# Editing a minibinder against HpaR

An arginine projects from a helix of the target, offering a binder both a positive charge and a long side chain to lean against. The target is HpaR, the homoprotocatechuate degradation operon regulator from Alphaproteobacteria, and the design is a 94-residue minibinder. All structures and outcomes here are computed, and none has been checked by experiment.

Target sequence: MDKPDPSSVPVSSNFGATSRSLPIALLRARERIMVPIREMLQQSGISEQQWRILRVLDEADGMEQTAIAHAACLQLPSLTRILKSMEADGLVARKTDEADRRRTVVTITAEGRSLIARHRARNAEIFATIEAEFGREKLDLLLDLLDELQQTRI

Starting binder: HDADDDAAALRRAKRALARKVRRYQRLFDANGEDSDDFVRDFDRIIRNAENLDDLFVQGYLAFNRFGLDIDDDDDDDDDDDGSFRDLFQRFLRQ

In silico complex, binder last:
């Protein structure tokens, strides 16, 4: 080999200690934030994924299934399964375009909005606690950095 | 630190993940859902993982994309490998 091997660069900076691995750090931080949210949601018997879908739909006047899948970071078949369960529970309503089955429009129901309303105070308290304990300035910086990270070409 | 112990732990976790994936595949099939992408994605994750960190991160992200929670109940069989859920929880606490 006639030139320096790039593998001589310290590889362990990303793959040695789990506390210094970016994917691990993001996973652990997310799980830490989600614990109290999942505890809150158990009281109404809905999953984290159903909560994401309800929050997305509450801000819209109906959405096509493909748009919901994108916003909730779900594979479309998995979203369809979850929406079927939510419709059976009266949280959403679906209307499918007869000419194109992919153009199903989903709306949140009054019961779905009531469920969001029941959790509004506790959800706000969880995030107020994060802000108080972590610090508003650090939280704002973190969110800005996560935005930049998401837009970084890899 | 013993490289054979690390490799054995990885193989054990891969077997636990594979069992969880096949259980979900049966549930998808029973509900008439297409499981091909699900099985293909997890087979790739299991085949390509070179360490526990990669296996758990990629498995977690894939479960999330398929709308599944890694913490959902596992039926542990009598296998000494343990459930993937329990292995993941220990991983988070390192």
């Amino acid at each position: 080999m006639d030139k320096p091997d790039p593998s001589s660069v310290p590889v362990s900076s990303n793959f040695g200690a789990t506390s210094r691995s970016l994917p691990i750090a993001l996973l652990r931080a997310r799980e830490r934030i989600m614990v109290p949210i999942r505890e809150m949601l158990q009281q109404s018997g809905i999953s984290e994924q159903q909560w994401r879908i309800l929050r997305v739909l509450d801000e819209a006047d109906g959405m096509e299934q493909t748009a919901i899948a994108h916003a909730a970071c779900l594979q479309l078949p998995s979203l369809t399964r979850i929406l079927k369960s939510m419709e059976a529970d009266g949280l959403v309503a679906r209307k499918t375009d007869e000419a194109d089955r992919r153009r199903t429009v989903v709306t949140i129901t009054a019961e779905g909005r009531s469920l969001i309303a029941r959790h509004r105070a506790r959800n706000a308290e969880i995030f107020a606690t994060i802000e108080a304990e972590f610090g508003r300035e650090k939280l704002d910086l973190l969110l800005d950095l996560l935005d930049e990270l998401q837009q970084t070409r890899i | 630190h013993d490289a054979d112990d690390d490799a054995a732990a990885l193989r054990r976790a891969k077997r636990a993940l594979a069992r969880k994936v096949r259980r979900y595949q049966r549930l998808f099939d029973a509900n008439g859902e297409d499981s091909d992408d699900f099985v293909r994605d997890f087979d790739r994750i299991i085949r390509n993982a070179e360490n526990l960190d990669d296996l758990f991160v990629q498995g977690y992200l894939a479960f999330n994309r398929f709308g599944l929670d890694i913490d959902d109940d596992d039926d542990d069989d009598d296998d000494d490998d343990g459930s993937f859920r329990d292995l993941f929880q220990r991983f988070l606490r390192q």

That arginine, R81, begins in a salt bridge with binder E33. Binder helices 3 and 4 cover the target's hydrophobic P23, I24 and L27, while the end of helix 3 meets target Q75. Each mutant is built on, and compared with, the current lead: the best design so far.

## V57L+R65P

V57L+R65P is predicted to impair binding severely. In binder helix 3, V57 rests against target P23, I24 and L27, and R65 shares a backbone hydrogen bond with target Q75. The mutant cannot be placed reliably on the target, so there are no new contacts to interpret, and neither edit can be blamed alone.

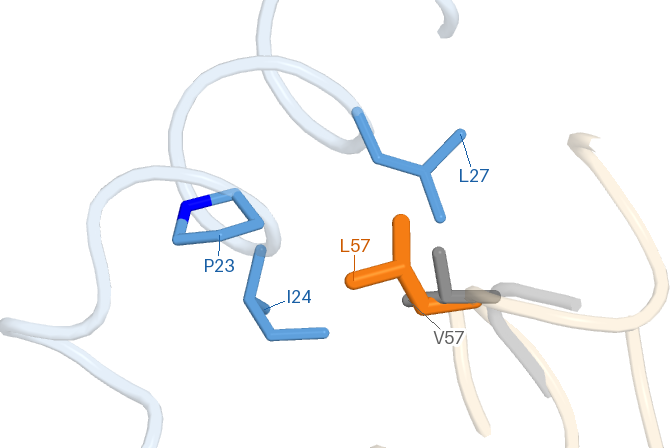
V57L beside target P23, I24 and L27, with the old side chain gray, the new one orange and target residues blue. Throughout, dashed lines are the polar contacts of just the one model drawn; a bond that most other predictions lack is treated as absent in the text.

## D71N

D71N brings a predicted gain and becomes the current lead. The binder's loop aspartate sits close to target E31, one negative charge facing another. Asparagine keeps nearly the same shape, drops the charge and hydrogen-bonds to E31, probably turning a repulsion into an attraction.

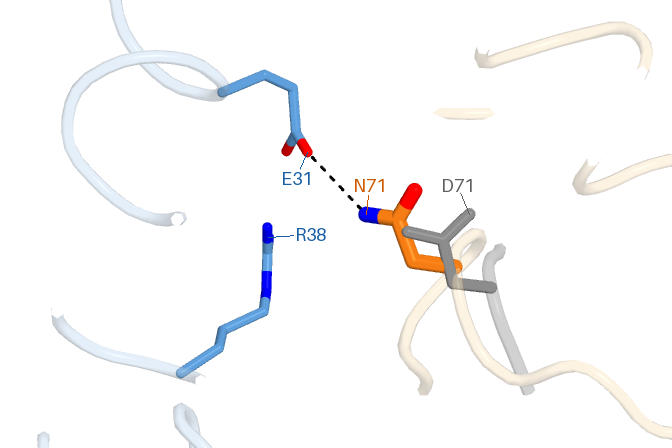
D71N with target E31 and R38.

## H1S

With H1S, predicted binding is essentially unchanged. Neither histidine nor serine at the binder's N-terminus makes lasting contact with the target, and the edit is not kept.

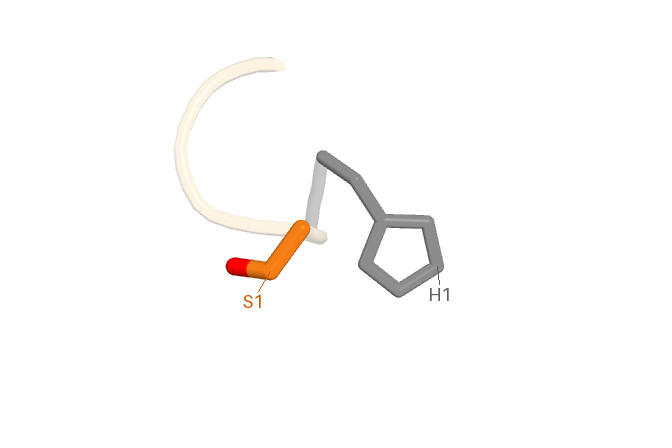
H1S, with the old binder overlaid on the new pose and no target residue near enough to draw.

## F91D+L92R

F91D+L92R gives a large predicted loss. In binder helix 4, F91 lies against target I24 and has a backbone hydrogen bond with R28, while L92 contacts target R28 and E31. No dependable bound arrangement emerges for the mutant. Putting charges in place of hydrophobic side chains plausibly spoils this packing, though the edits' separate effects are unknown.

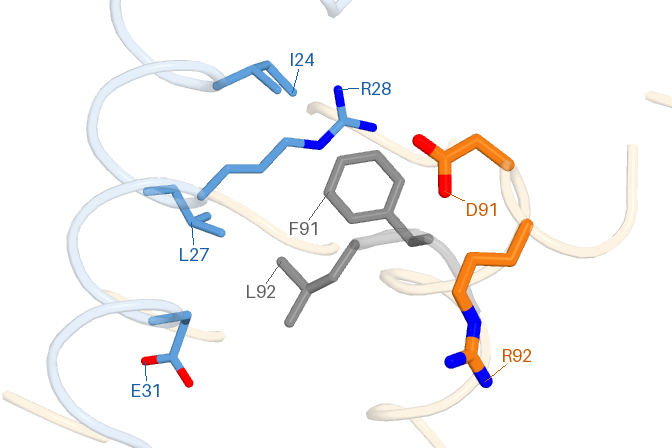
F91D+L92R overlaid on the earlier pose, with target I24, L27, R28 and E31.

## D69S

D69S leaves predicted binding about where it was, so the current lead stands. Binder loop residue D69 forms a salt bridge with target R38 but also lies near the like-charged E48. Serine gives up both and only grazes target Q49. The lost attraction and relieved repulsion may cancel.

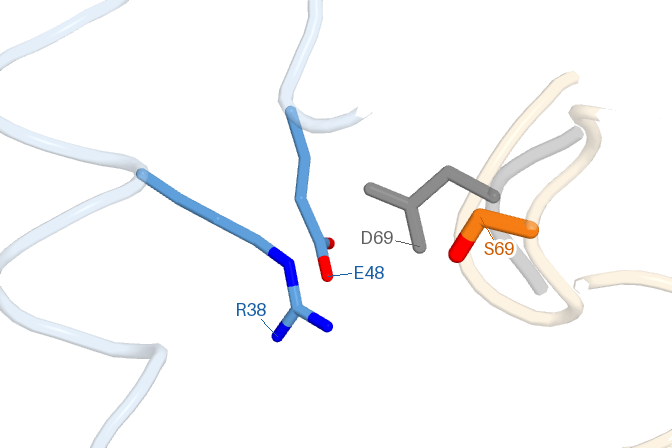
D69S with target R38 and E48.

## D53A

Predicted binding is sharply reduced by D53A. Both side chains at this helix 3 position contact target I24, but with alanine the binder shifts and its V57 loses touch with I24. Aspartate may help seat the helix, a reminder that a charged residue beside a hydrophobic one is not necessarily a flaw.

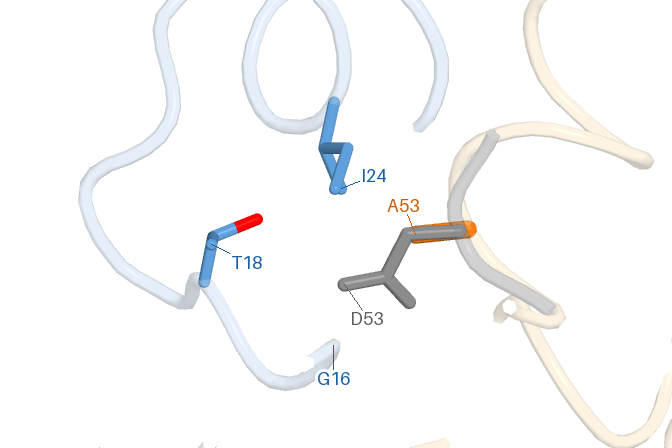
D53A with target G16, T18 and I24.

## N31Y+R65P+D69S

N31Y+R65P+D69S is predicted to improve binding, and all three edits enter the current lead. In binder helix 1, Y31 reaches target R81, where asparagine had no stable contact. P65 keeps the backbone hydrogen bond with target Q75 and now nestles against that residue, while S69 again gives up the charged contacts. Elsewhere, binder E33 trades its packing against R81 for contact with target P77 and a hydrogen bond to S78, and binder N71 meets target R38.

An aromatic ring suits arginine's flat charged group, and proline may steady the helix end, but no single edit can claim the gain. The earlier failure of V57L+R65P evidently does not rule out proline here.

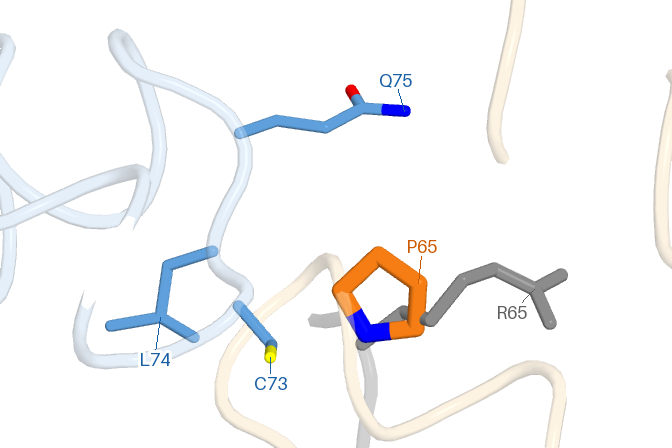
R65P with target C73, L74 and Q75.

## G67N

A large predicted loss follows from G67N. This binder loop glycine lightly brushes target Q49, L74, S78 and I82, and the mutant has no trustworthy placement. There may be too little room for a side chain, or the loop may need glycine's backbone freedom.

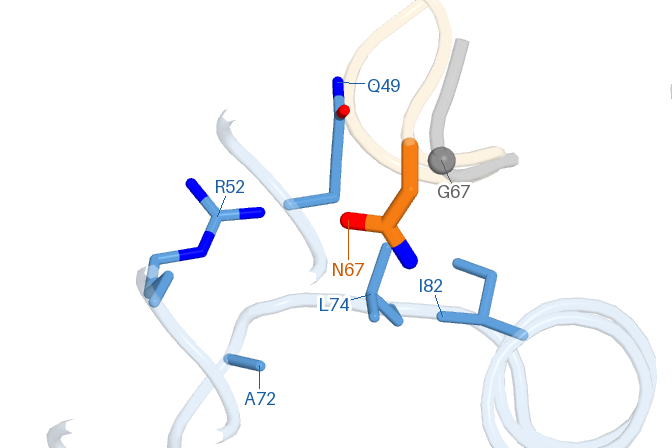
G67N overlaid on the earlier pose, with target Q49, R52, A72, L74 and I82.

## V57L+N64Q

Predicted binding is improved by V57L+N64Q, which becomes the current lead. In helix 3, L57 covers the same target P23, I24 and L27 as valine, and Q64, like asparagine, only skims target C73 and L74. Binder Y60 loses its packing against target R30.

The larger leucine might fill the hydrophobic patch better, but the contacts do not explain the gain or separate the edits. The current lead now holds both V57L and R65P, the pair that fared so poorly in the starting design, so their effect appears to depend on the surrounding sequence.

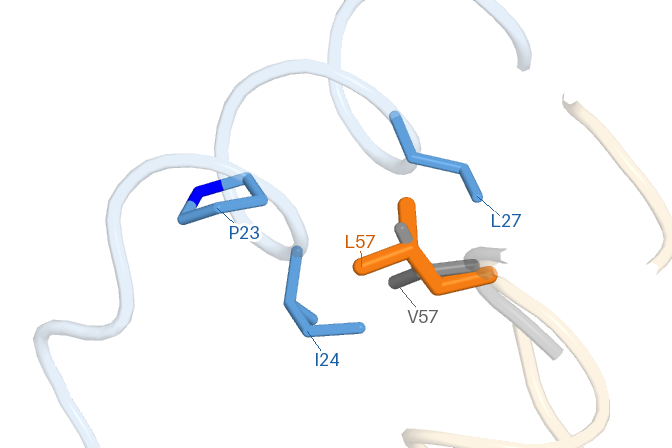
V57L with target P23, I24 and L27.

## L68F+I70V

L68F+I70V makes no appreciable difference to predicted binding and is set aside. In the binder loop, F68 lies against target R81, which leucine scarcely reached, while position 70 stays out of contact. However, the binder's own L27 loses R81, and its E33 loses target P77 and S78. The new contact may merely replace the old ones.

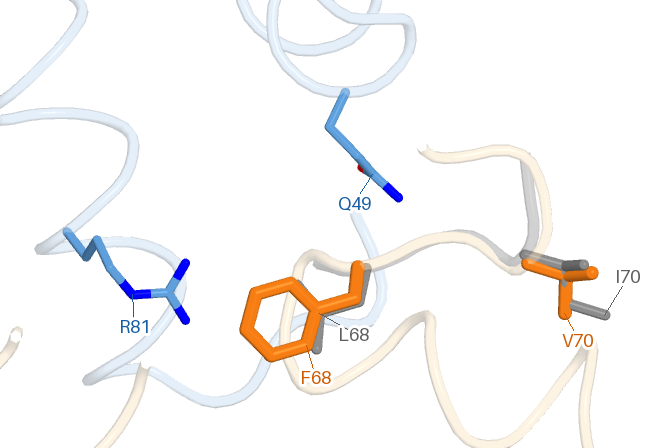
L68F+I70V with target Q49 and R81.

## E33L

E33L is predicted to impair binding. The binder's loop glutamate touches target P77, hydrogen-bonds to S78 and forms a salt bridge with R81. Leucine can make neither polar interaction and retains only a glancing contact with R81, which binder L27 also loses. This single edit suggests that the carboxylate matters here.

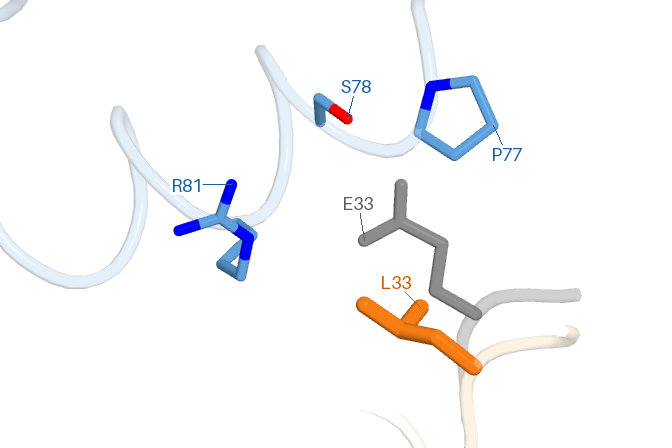
E33L with target P77, S78 and R81.

## V21A+L68F+I70V

Predicted binding is about the same with V21A+L68F+I70V, and the current lead stays. Binder positions 21, in helix 1, and 70 have no persistent target contact before or after. F68 meets target R81 and adds a backbone hydrogen bond with Q49. Binder E33 gains packing against R81 but loses target P77 and S78, and binder L27 again loses R81. This looks like another even exchange.

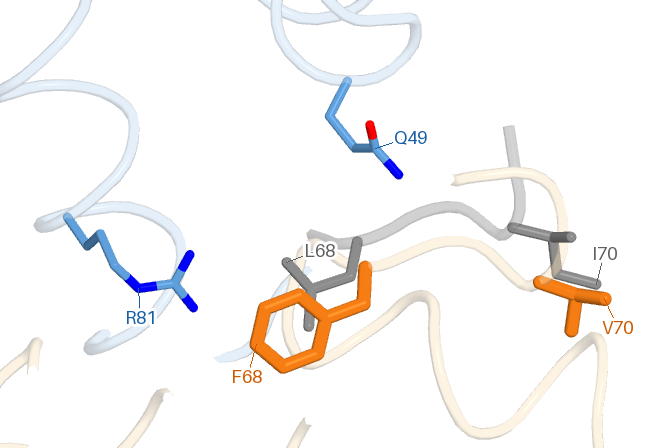
L68F+I70V beside target Q49 and R81.

## F28I+E33D+D34E

F28I+E33D+D34E produces a predicted loss. Binder position 28 gives up a faint contact with target R81, position 34 remains unengaged, and D33 holds none of glutamate's contacts with target P77, S78 and R81. New packing between binder F91 and target R28 does not make up for it. Aspartate keeps the charge but is one carbon shorter, so lost reach is a likely cause, although the other edits may contribute.

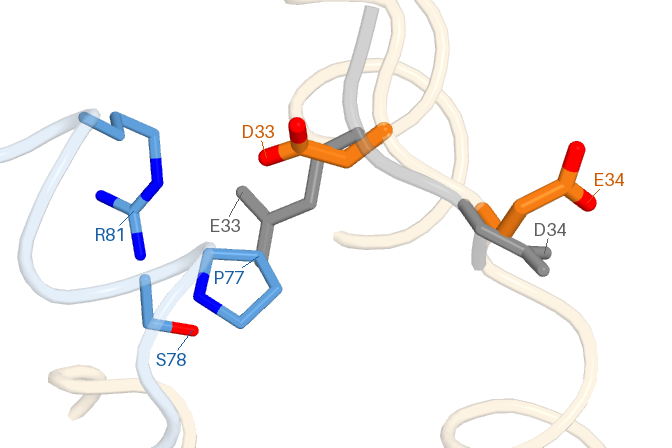
E33D+D34E with target P77, S78 and R81.

## G32P+S35A

With G32P+S35A, predicted binding is reduced. Neither binder position, in the loop and at the start of helix 2, engages the target before or after. Yet binder D34 takes over target P77 and S78 from E33, and binder L27 loses target R81. The edits probably reshape the loop that presents E33.

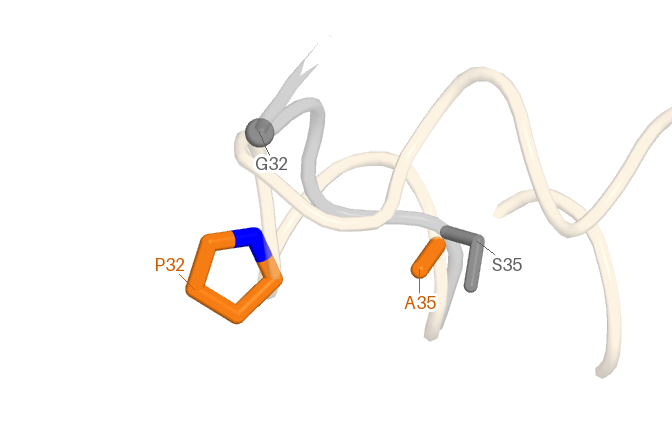
G32P+S35A, with the old binder overlaid on the new pose and no target residue near enough to draw.

## F91Y+L92Y+R93M

F91Y+L92Y+R93M is predicted to impair binding. In binder helix 4, F91 and L92 both have backbone hydrogen bonds with target R28, which the tyrosines lack. Y91 only grazes R28, and Y92 lies against target L27 and R28 instead of R28 and E31. M93 meets target E31, whereas arginine just brushed R28. Bulkier side chains may displace the helix end, costing more than the new packing returns.

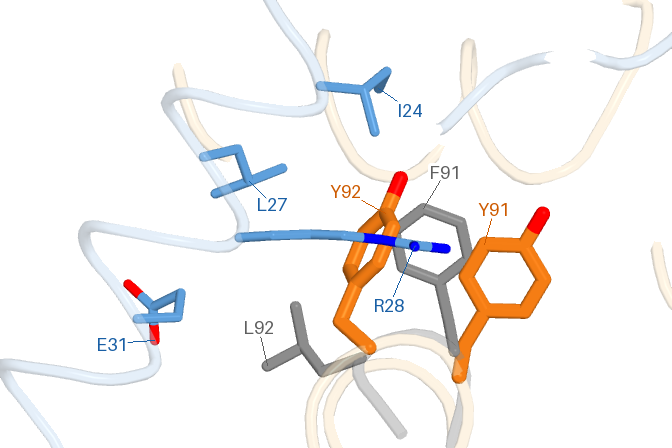
F91Y+L92Y with target I24, L27, R28 and E31.

## F28K+F56M+D72Q

F28K+F56M+D72Q causes a large predicted loss. In binder helix 1, K28 puts a positive charge near target R81, which phenylalanine touched lightly. M56 in helix 3 and Q72 in the loop lose marginal contacts with target L27 and Q49, respectively. Binder L27 also parts from R81, and binder E33 from target P77 and S78. Repulsion at R81 is a reasonable suspect, but is not tested alone.

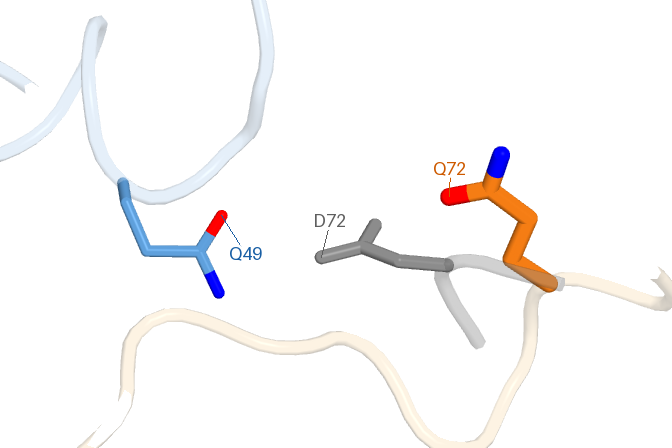
D72Q with target Q49.

## K20E+D34E

Predicted binding is greatly reduced by K20E+D34E. Neither binder position, in helix 1 and the following loop, has a lasting target contact in either design. Elsewhere, binder N71 loses target R38 and binder F88 loses target E31. The contacts do not explain so large an effect.

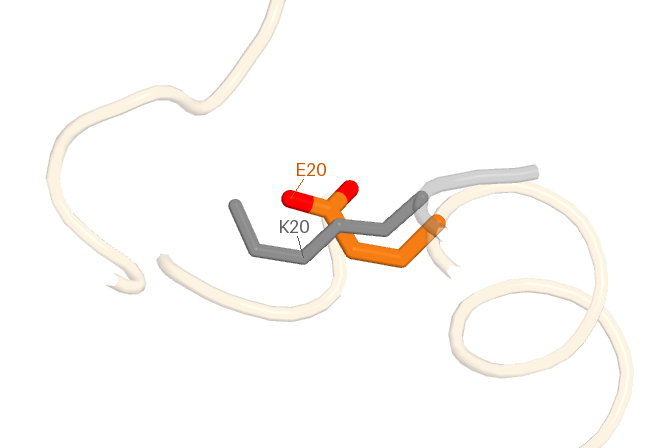
K20E, with no target residue near enough to draw.

## The final design

The best design is the lead reached with V57L+N64Q, which also carries D71N and N31Y+R65P+D69S. Its predicted binding is far better than that of the starting binder, and its interface is modelled with confidence.

Final binder: HDADDDAAALRRAKRALARKVRRYQRLFDAYGEDSDDFVRDFDRIIRNAENLDDLFLQGYLAFQPFGLSINDDDDDDDDDDGSFRDLFQRFLRQ

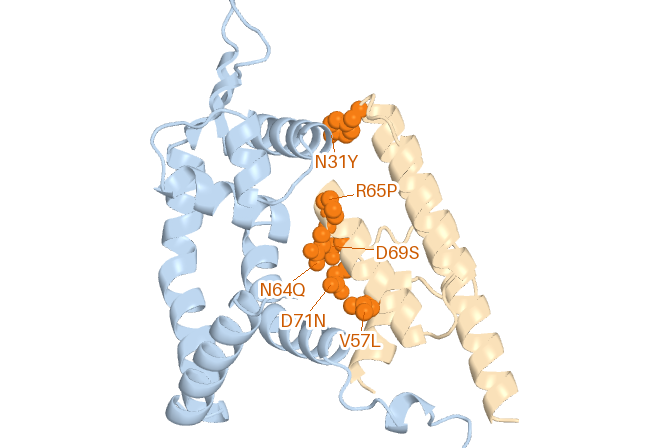
The final complex, with the target pale blue, the binder pale orange and side chains that differ from the start as orange spheres.

## What HpaR wants from a binder

Around target P77, S78 and R81, the predictions favor glutamate at binder position 33, with both charge and reach, accompanied by binder L27 and Y31 against the arginine. The target's P23, I24 and L27 patch takes hydrophobic or aromatic side chains from binder L57, Y60 and F88, with D53 retained alongside. Near target E31, a neutral hydrogen-bonding residue such as binder N71 is preferred to an acid.

The favored design also relies on backbone hydrogen bonds: binder P65 with target Q75, F66 with S78 and R81, G67 with Q49, and F91 and L92 with R28. The predictions argue against alanine at binder position 53, asparagine for glycine at 67 and leucine at 33. Less directly, because the edits came in groups, they discourage a shorter acid at 33, a positive charge beside target R81, charges or tyrosines at binder 91 and 92, and changes that reshape the loop carrying E33.